Interviewer: The target is a calcineurin-like phosphoesterase domain-containing protein from Micrococcales.

Target sequence: MSLVLIADTHLPKRAKQLPEPLWRAVDAADVVIHAGDWVDEATLDALEARSRRLIGVYGNNDGAGLRARLPEVARAEIAGIRIAA

Starting minibinder: PPLEVNIGALQIRLTDDGWITIREVRDPNARPIFYDPNKGILPGPDGRSALVVEIPDTPEDLFRRFEEIARALNQ

Structure prediction before any mutation:
């Protein structure tokens, strides 16, 4: 079972497409976790469309649209392991 | 006591009661990285970090895999 963790280390001014090597990892992953700083809803839309299971939480710099769609904290059990974001 | 590693903007902890916790920690000096178990550590594209791991049987083993990634980043 494959897990991908994503976070941004710099805030771009505009959302960028995820690069192709990262999309290949997402396509192969059983679970994708995005720990916040999505930039905008387009990234959330893209990951929702392509991930088998997406666990996303908003971060400090995420705006109202993302906060309305994502929890601050998410808890899950993945392959018998308890994970919280 | 909880164990903790930081990998780029990700803080990963193993709690005393067996939870893996994952939080974003903003660090403007963190180097973006893309980790893949088959290719190792690569530059993170466009300021994004991503870690690819295979989930093992226990939270202790999962945390150990994150420790190995963090150690590799430092040397």
């Amino acid at each position: 079972m494959s897990l991908v963790l994503i976070a941004d280390t710099h805030l771009p001014k505009r959302a960028k497409q995820l690069p192709e090597p990262l999309w290949r990892a997402v396509d192969a992953a059983d679970v994708v976790i995005h720990a916040g700083d999505w930039v905008d809803e387009a990234t959330l839309d893209a990951l929702e469309a392509r991930s088998r299971r997406l666990i996303g939480v908003y971060g400090n710099n995420d705006g109202a649209g993302l906060r309305a769609r994502l929890p601050e904290v998410a808890r899950a059990e993945i392959a018998g392991i308890r994970i919280a974001a | 006591p909880p164990l903790e590693v930081n990998i780029g903007a990700l803080q990963i902890r193993l709690t005393d009661d067996g939870w893996i916790t994952i939080r974003e920690v903003r660090d403007p000096n963190a180097r973006p990285i893309f980790y893949d178990p088959n290719k190792g550590i690569l530059p993170g594209p466009d300021g994004r970090s991503a870690l690819v791991v295979e989930i093992p049987d226990t939270p202790e083993d999962l945390f150990r895999r994150f420790e190995e990634i963090a150690r590799a980043l430092n040397q």

Designer: All structures and outcomes here are computed predictions, not experimental measurements.

Interviewer: What are the binder replacements I22->V/R48->A likely to do to binding?

Designer: Likely nothing, by prediction, so the start remains the incumbent, our best so far. Strand residue 22 still touches target L5 and pairs with the backbone of target A84. Loop residue 48 loses its salt bridge to target D8 and its contact with target L18, suggesting that both are dispensable.

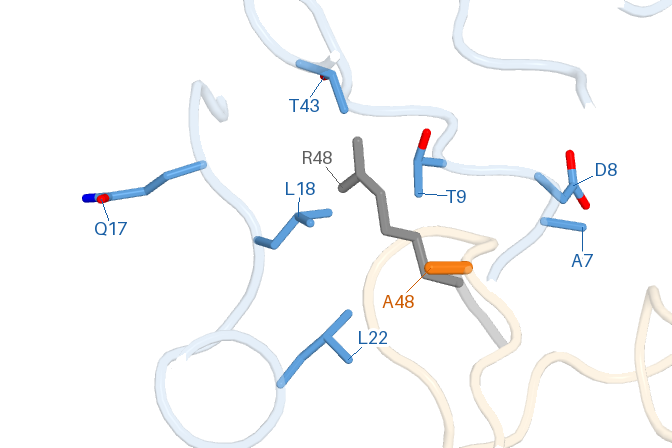
Binder R48->A, old side chain gray and new orange, with target residues including D8 and L18 in blue. In every panel, a dashed line is a polar contact in that particular model; the description keeps to bonds found in a majority of the models.

Interviewer: Is the R26->D/R48->V design a weaker or stronger partner for the target?

Designer: Stronger, the prediction suggests, and it becomes the incumbent. Loop residue 26 loses a glancing contact with target N61. Valine at 48 gives up the salt bridge and only grazes target I6, A7, D8 and L22, while binder E24 gains contact with target A7. These changes don't clearly explain the gain.

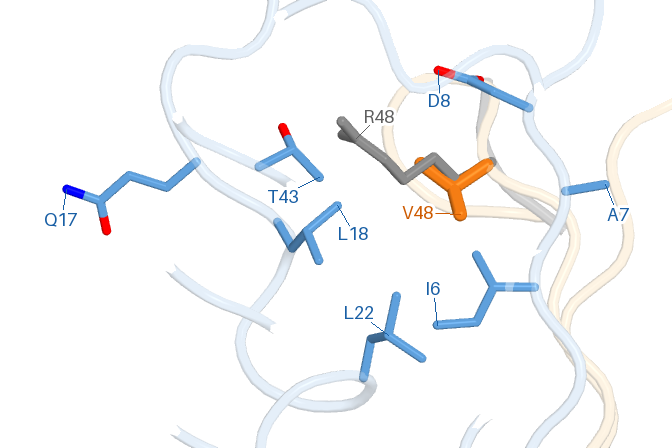
Binder R48->V with target I6, A7, D8 and L22.

Interviewer: Is the I20->D/R23->I design predicted to be the better binder?

Designer: No, predicted far worse. Aspartate at 20 forms a salt bridge with target R82, but the backbone hydrogen bonds to target R82 and A84 pass to binder T21. Isoleucine at 23 now meets target L5 and I83 and bonds to A84. The binder strand seems to slip by a residue, and binder W19 loses target R75 and I83.

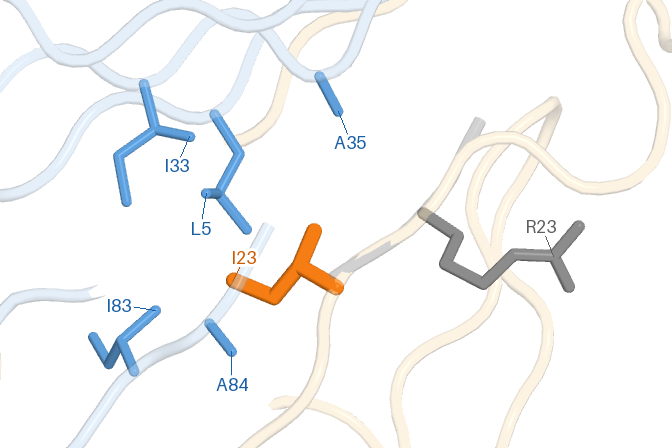
Binder R23->I with target L5, I83 and A84.

Interviewer: Does L10->A/F34->Y weaken or strengthen the association?

Designer: It greatly weakens the modelled association. Binder L10 sits on a strand against target L5 and A7, whereas alanine scarcely reaches L5. Tyrosine at 34 leaves target P21 and L22 and only brushes A25. Lost hydrophobic contact is a plausible cause, though neither replacement is isolated.

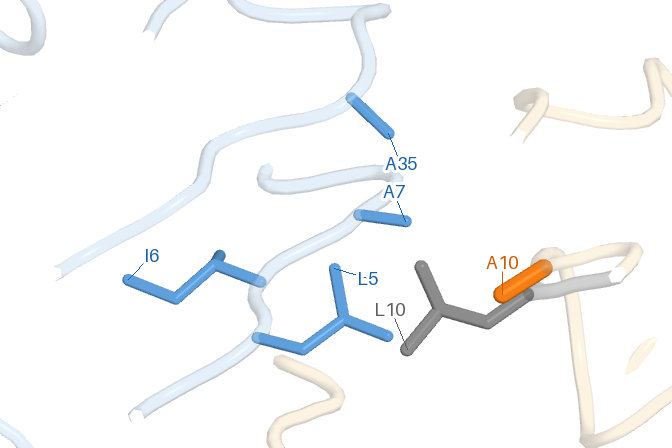
Binder L10->A with target L5 and A7.

Interviewer: What's I22->V/E24->R likely to do to binding?

Designer: It's predicted to enhance it, and both replacements join the incumbent. Glutamate at strand position 24 puts a negative charge beside target D37. Arginine instead forms salt bridges with target D8 and D37, still touching A7 and A35. Valine at 22 keeps isoleucine's contacts, so I infer that charge matching is the likelier cause.

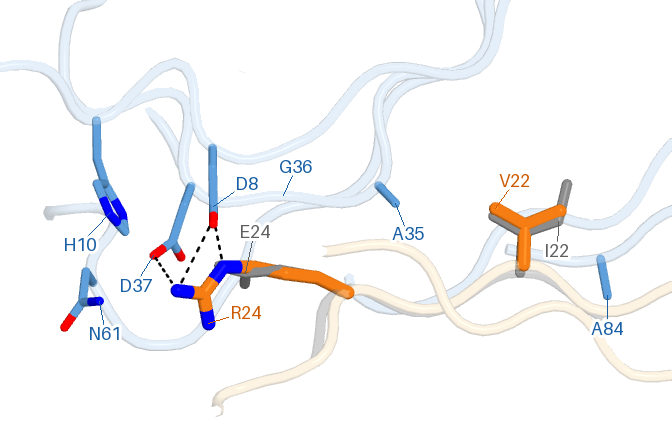
Binder E24->R/I22->V with target D8, D37 and A84.

Interviewer: Is the V48->Y/P59->F design a weaker or stronger partner?

Designer: Much weaker, as computed. Tyrosine at 48 keeps target T9 and adds P19 and L22, while helix residue 59 stays against target I81. Elsewhere, binder I12 loses target L5 and binder I20 loses target I83. The rings may be awkward to accommodate, but the contacts hardly explain so large a drop.

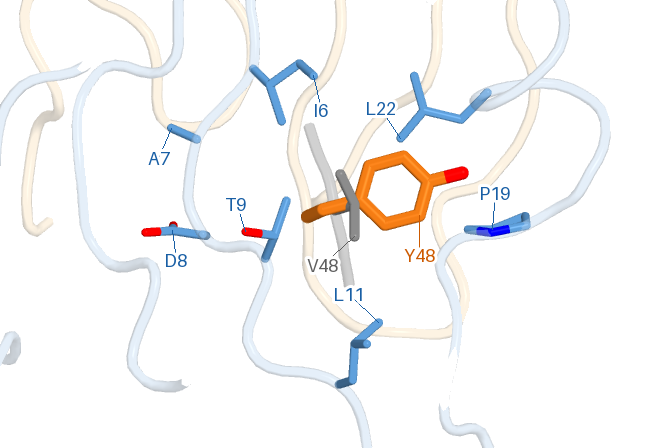
Binder V48->Y with target T9, P19 and L22.

Interviewer: Is L10->A/V48->A predicted to give the better binder?

Designer: No, predicted far worse. Residue 10 loses target L5 and nearly loses A7, while residue 48 shifts from target T9 to D8. Binder R24 also sits less snugly against target A7 and D8. Both designs with L10->A fare badly, and alanine at 48 is tolerated earlier, which points to a need for leucine's hydrophobic reach.

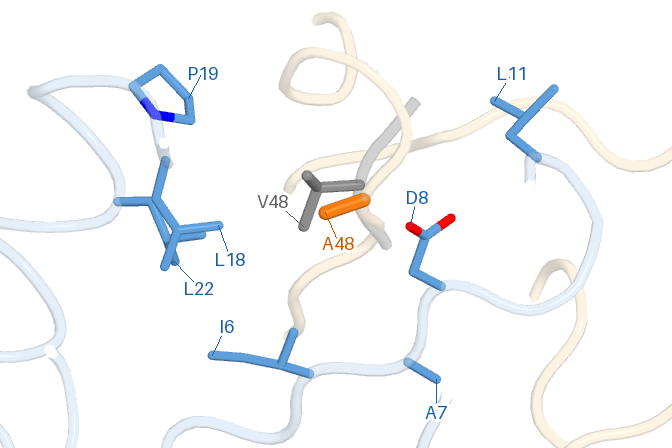
Binder V48->A with target A7, D8 and L22.

Interviewer: Does D46->E/F66->K weaken or strengthen the association?

Designer: It weakens it sharply in the prediction. Loop residue 46 lets go of target P19, helix residue 66 leaves target L5, and binder R24 loses its salt bridge to target D8. Charged lysine is probably a poor substitute for a ring covering a leucine, although either replacement could contribute.

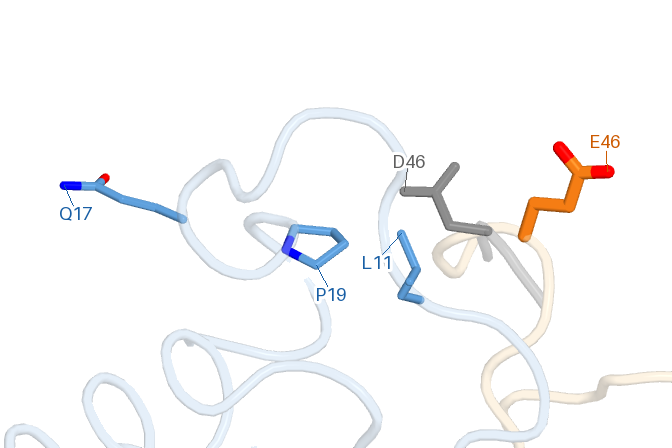
Binder D46->E with target L11, Q17 and P19.

Interviewer: What's G47->R/A50->V likely to do to binding?

Designer: It's expected to diminish it greatly. Arginine at 47 only skims target D8 and H10, adding little over glycine. Valine at strand position 50 firms up a faint contact with target L22, but binder D46 loses target P19 and binder I12 loses target L5. The loop may need glycine's backbone freedom.

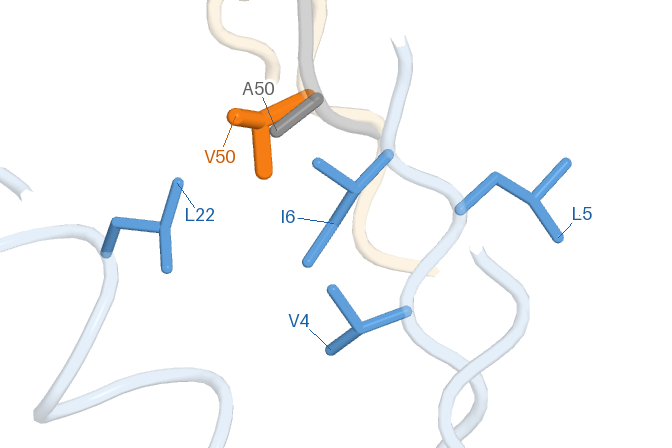
Binder A50->V with target L5, I6 and L22.

Interviewer: Is the D26->H/G47->Y design a weaker or stronger partner?

Designer: Far weaker, it appears from the prediction. Residue 26 loses only a faint touch on target N60. Tyrosine at 47 reaches target H10, L11 and A15 and hydrogen-bonds to the backbones of target H10 and Q17. Yet binder D46 and I12 again lose their contacts, consistent with glycine allowing a more favorable loop shape.

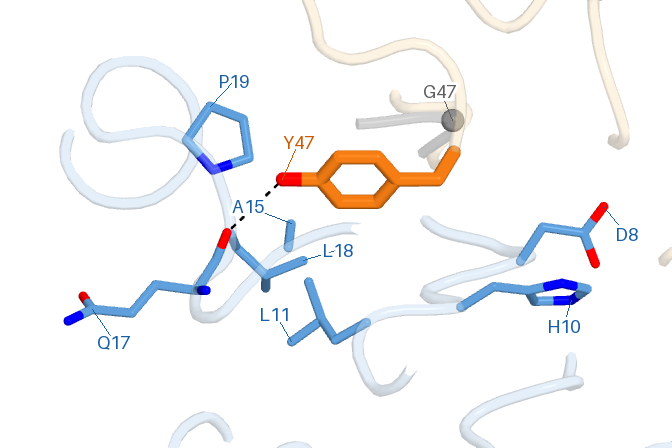
Binder G47->Y with target H10, L11, A15 and Q17.

Interviewer: Is the F34->M/L51->K design predicted to be the better binder?

Designer: No, predicted much worse. Methionine at 34 doesn't hold target P21 and L22. Lysine at strand position 51 loses both side-chain contact and backbone pairing with target L5, and binder V53 loses its packing against target L3. A charge on this hydrophobic surface plausibly loosens the paired strands.

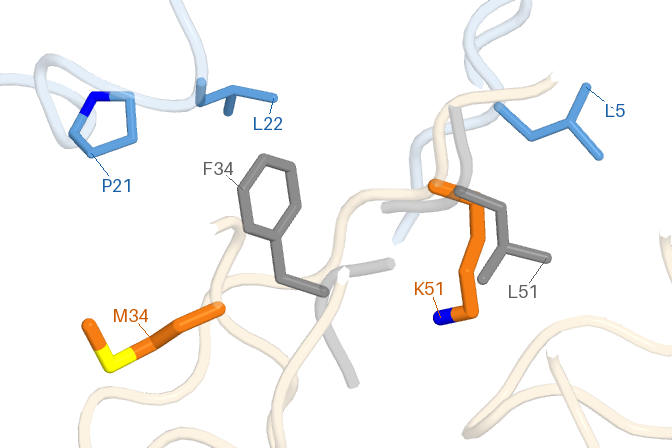
Binder L51->K/F34->M with target L5, P21 and L22.

Interviewer: Does D17->W/F34->Y weaken or strengthen the association?

Designer: Neither, as modelled, so the incumbent stays. Loop residue 17 bonds to target R82 through its backbone, which tryptophan preserves. Tyrosine at 34 only grazes target P21, L22 and A25. Tolerating that looser fit further implicates L10->A in the earlier L10->A/F34->Y result.

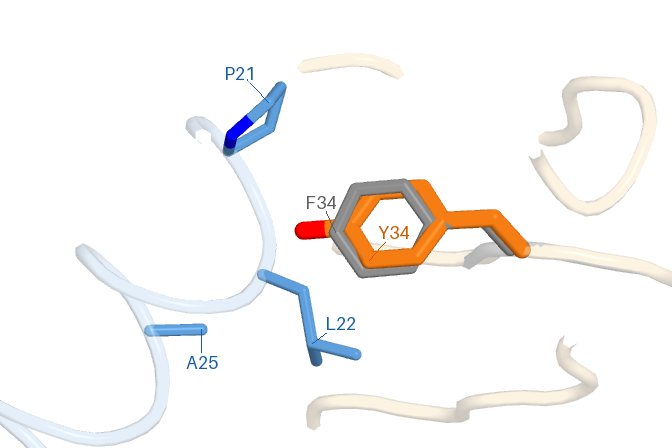
Binder F34->Y with target P21, L22 and A25.

Interviewer: What's I20->A/V53->L likely to do to binding?

Designer: Likely diminish it, the prediction says. Both strand positions keep their backbone hydrogen bonds, but alanine at 20 no longer reaches target I83, and leucine at 53 no longer nestles against target L3. Side-chain fit seems to matter even when the strands stay paired.

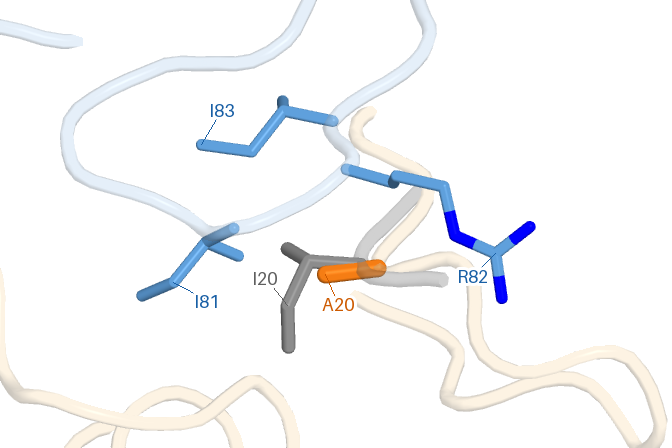
Binder I20->A with target I81, R82 and I83.

Interviewer: Is the R24->S/L51->F design a weaker or stronger partner?

Designer: Much weaker, by prediction. Serine at 24 touches target A35 and G36 but cannot form salt bridges with D8 and D37. Phenylalanine at 51 keeps the backbone bond to target L5 yet loses the side-chain contact. Either loss could account for the drop.

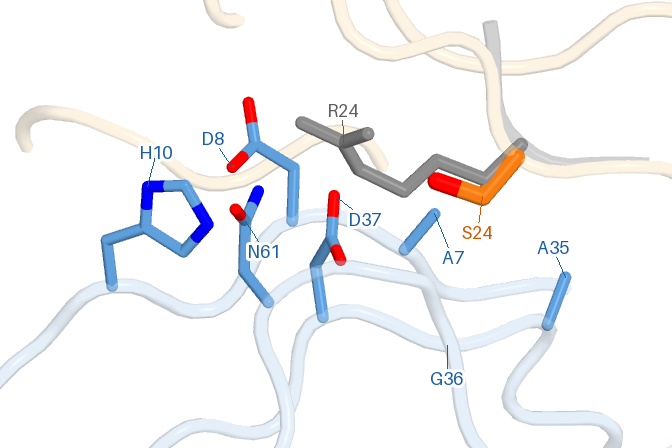
Binder R24->S with target D8, A35, G36 and D37.

Interviewer: Is P45->F/P59->E predicted to give the better binder?

Designer: No, predicted comparable, so neither is kept. Loop residue 45 retains target P19 and adds P21. Glutamate at 59 retains target I81 and adds a salt bridge and hydrogen bond to target R82, while binder L62 loses target I81. That loss, or the cost of stripping water from charges, may offset the gains.

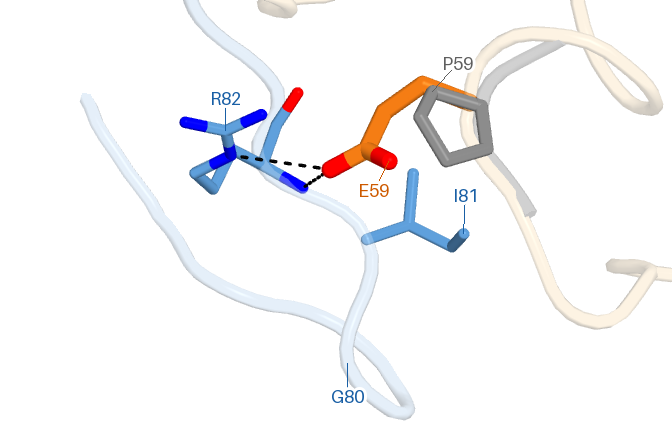
Binder P59->E with target G80, I81 and R82.

Interviewer: Does P1->G/L51->I weaken or strengthen the association?

Designer: It strengthens the predicted association, making this the incumbent. Residue 1 has no lasting target contact in either form, and isoleucine at 51 keeps leucine's packing and backbone bond with target L5. Beta-branched isoleucine generally suits strands, which may help, but the contacts don't explain the gain or separate the replacements.

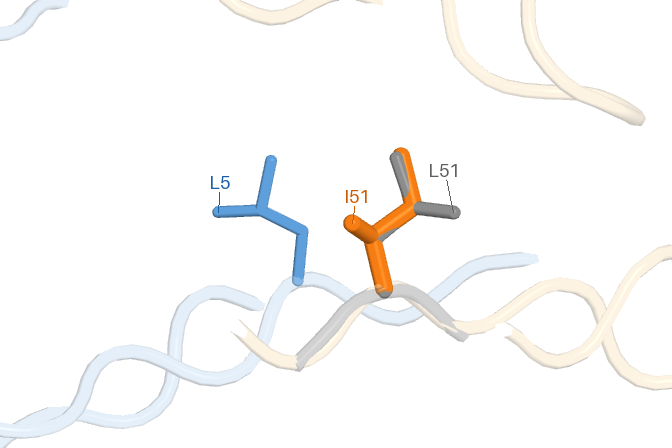
Binder L51->I with target L5.

Interviewer: What's F34->L/V48->I likely to do to binding?

Designer: Likely nothing, as computed, so the incumbent stands. Leucine at 34 loses target P21 and L22, while isoleucine at 48 keeps target T9 and adds P19 and L22. The changes may cancel, or both may matter little.

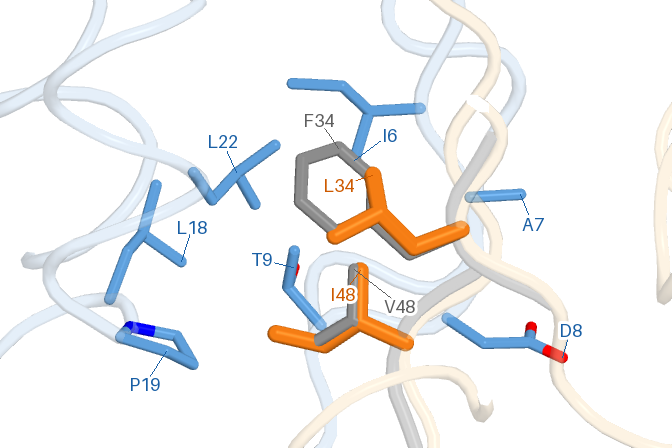
Binder V48->I/F34->L with target T9, P19 and L22.

Interviewer: Which design is best overall?

Designer: The one carrying P1->G/I22->V/E24->R/R26->D/R48->V/L51->I. It is predicted to bind far better than the start, with a confidently modelled interface.

Its sequence: GPLEVNIGALQIRLTDDGWITVRRVDDPNARPIFYDPNKGILPGPDGVSAIVVEIPDTPEDLFRRFEEIARALNQ

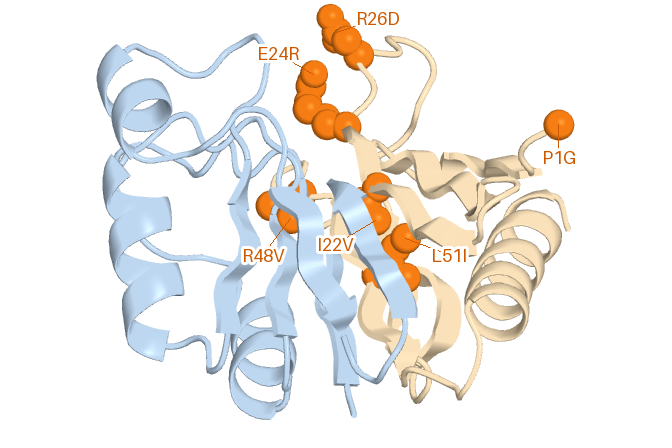
The final complex, target pale blue and binder pale orange, with side chains that differ from the start as orange spheres.

Interviewer: What does this target want from a binder?

Designer: The predictions favor strand pairing along two target segments: binder 20 and 22 with target R82 and A84, and binder 49, 51, 53 and 55 with target A7, L5, L3 and M1. They favor hydrophobic cover for target L5, supplied by binder L10, V22, I51 and F66, with binder I20 against target I83 and binder V53 against target L3. They also appear to favor arginine at binder 24, facing target D8 and D37, and glycine at binder 47.

Because replacements come in pairs, the cautions are inferences. In the binder, avoid shrinking 10 or 20, putting charges at 20, 51 or 66, and adding bulk at 47. Positions 17, 34 and 45 seem more forgiving, and 48 accepts aliphatic side chains. Extra contacts around the rim don't by themselves improve predicted binding.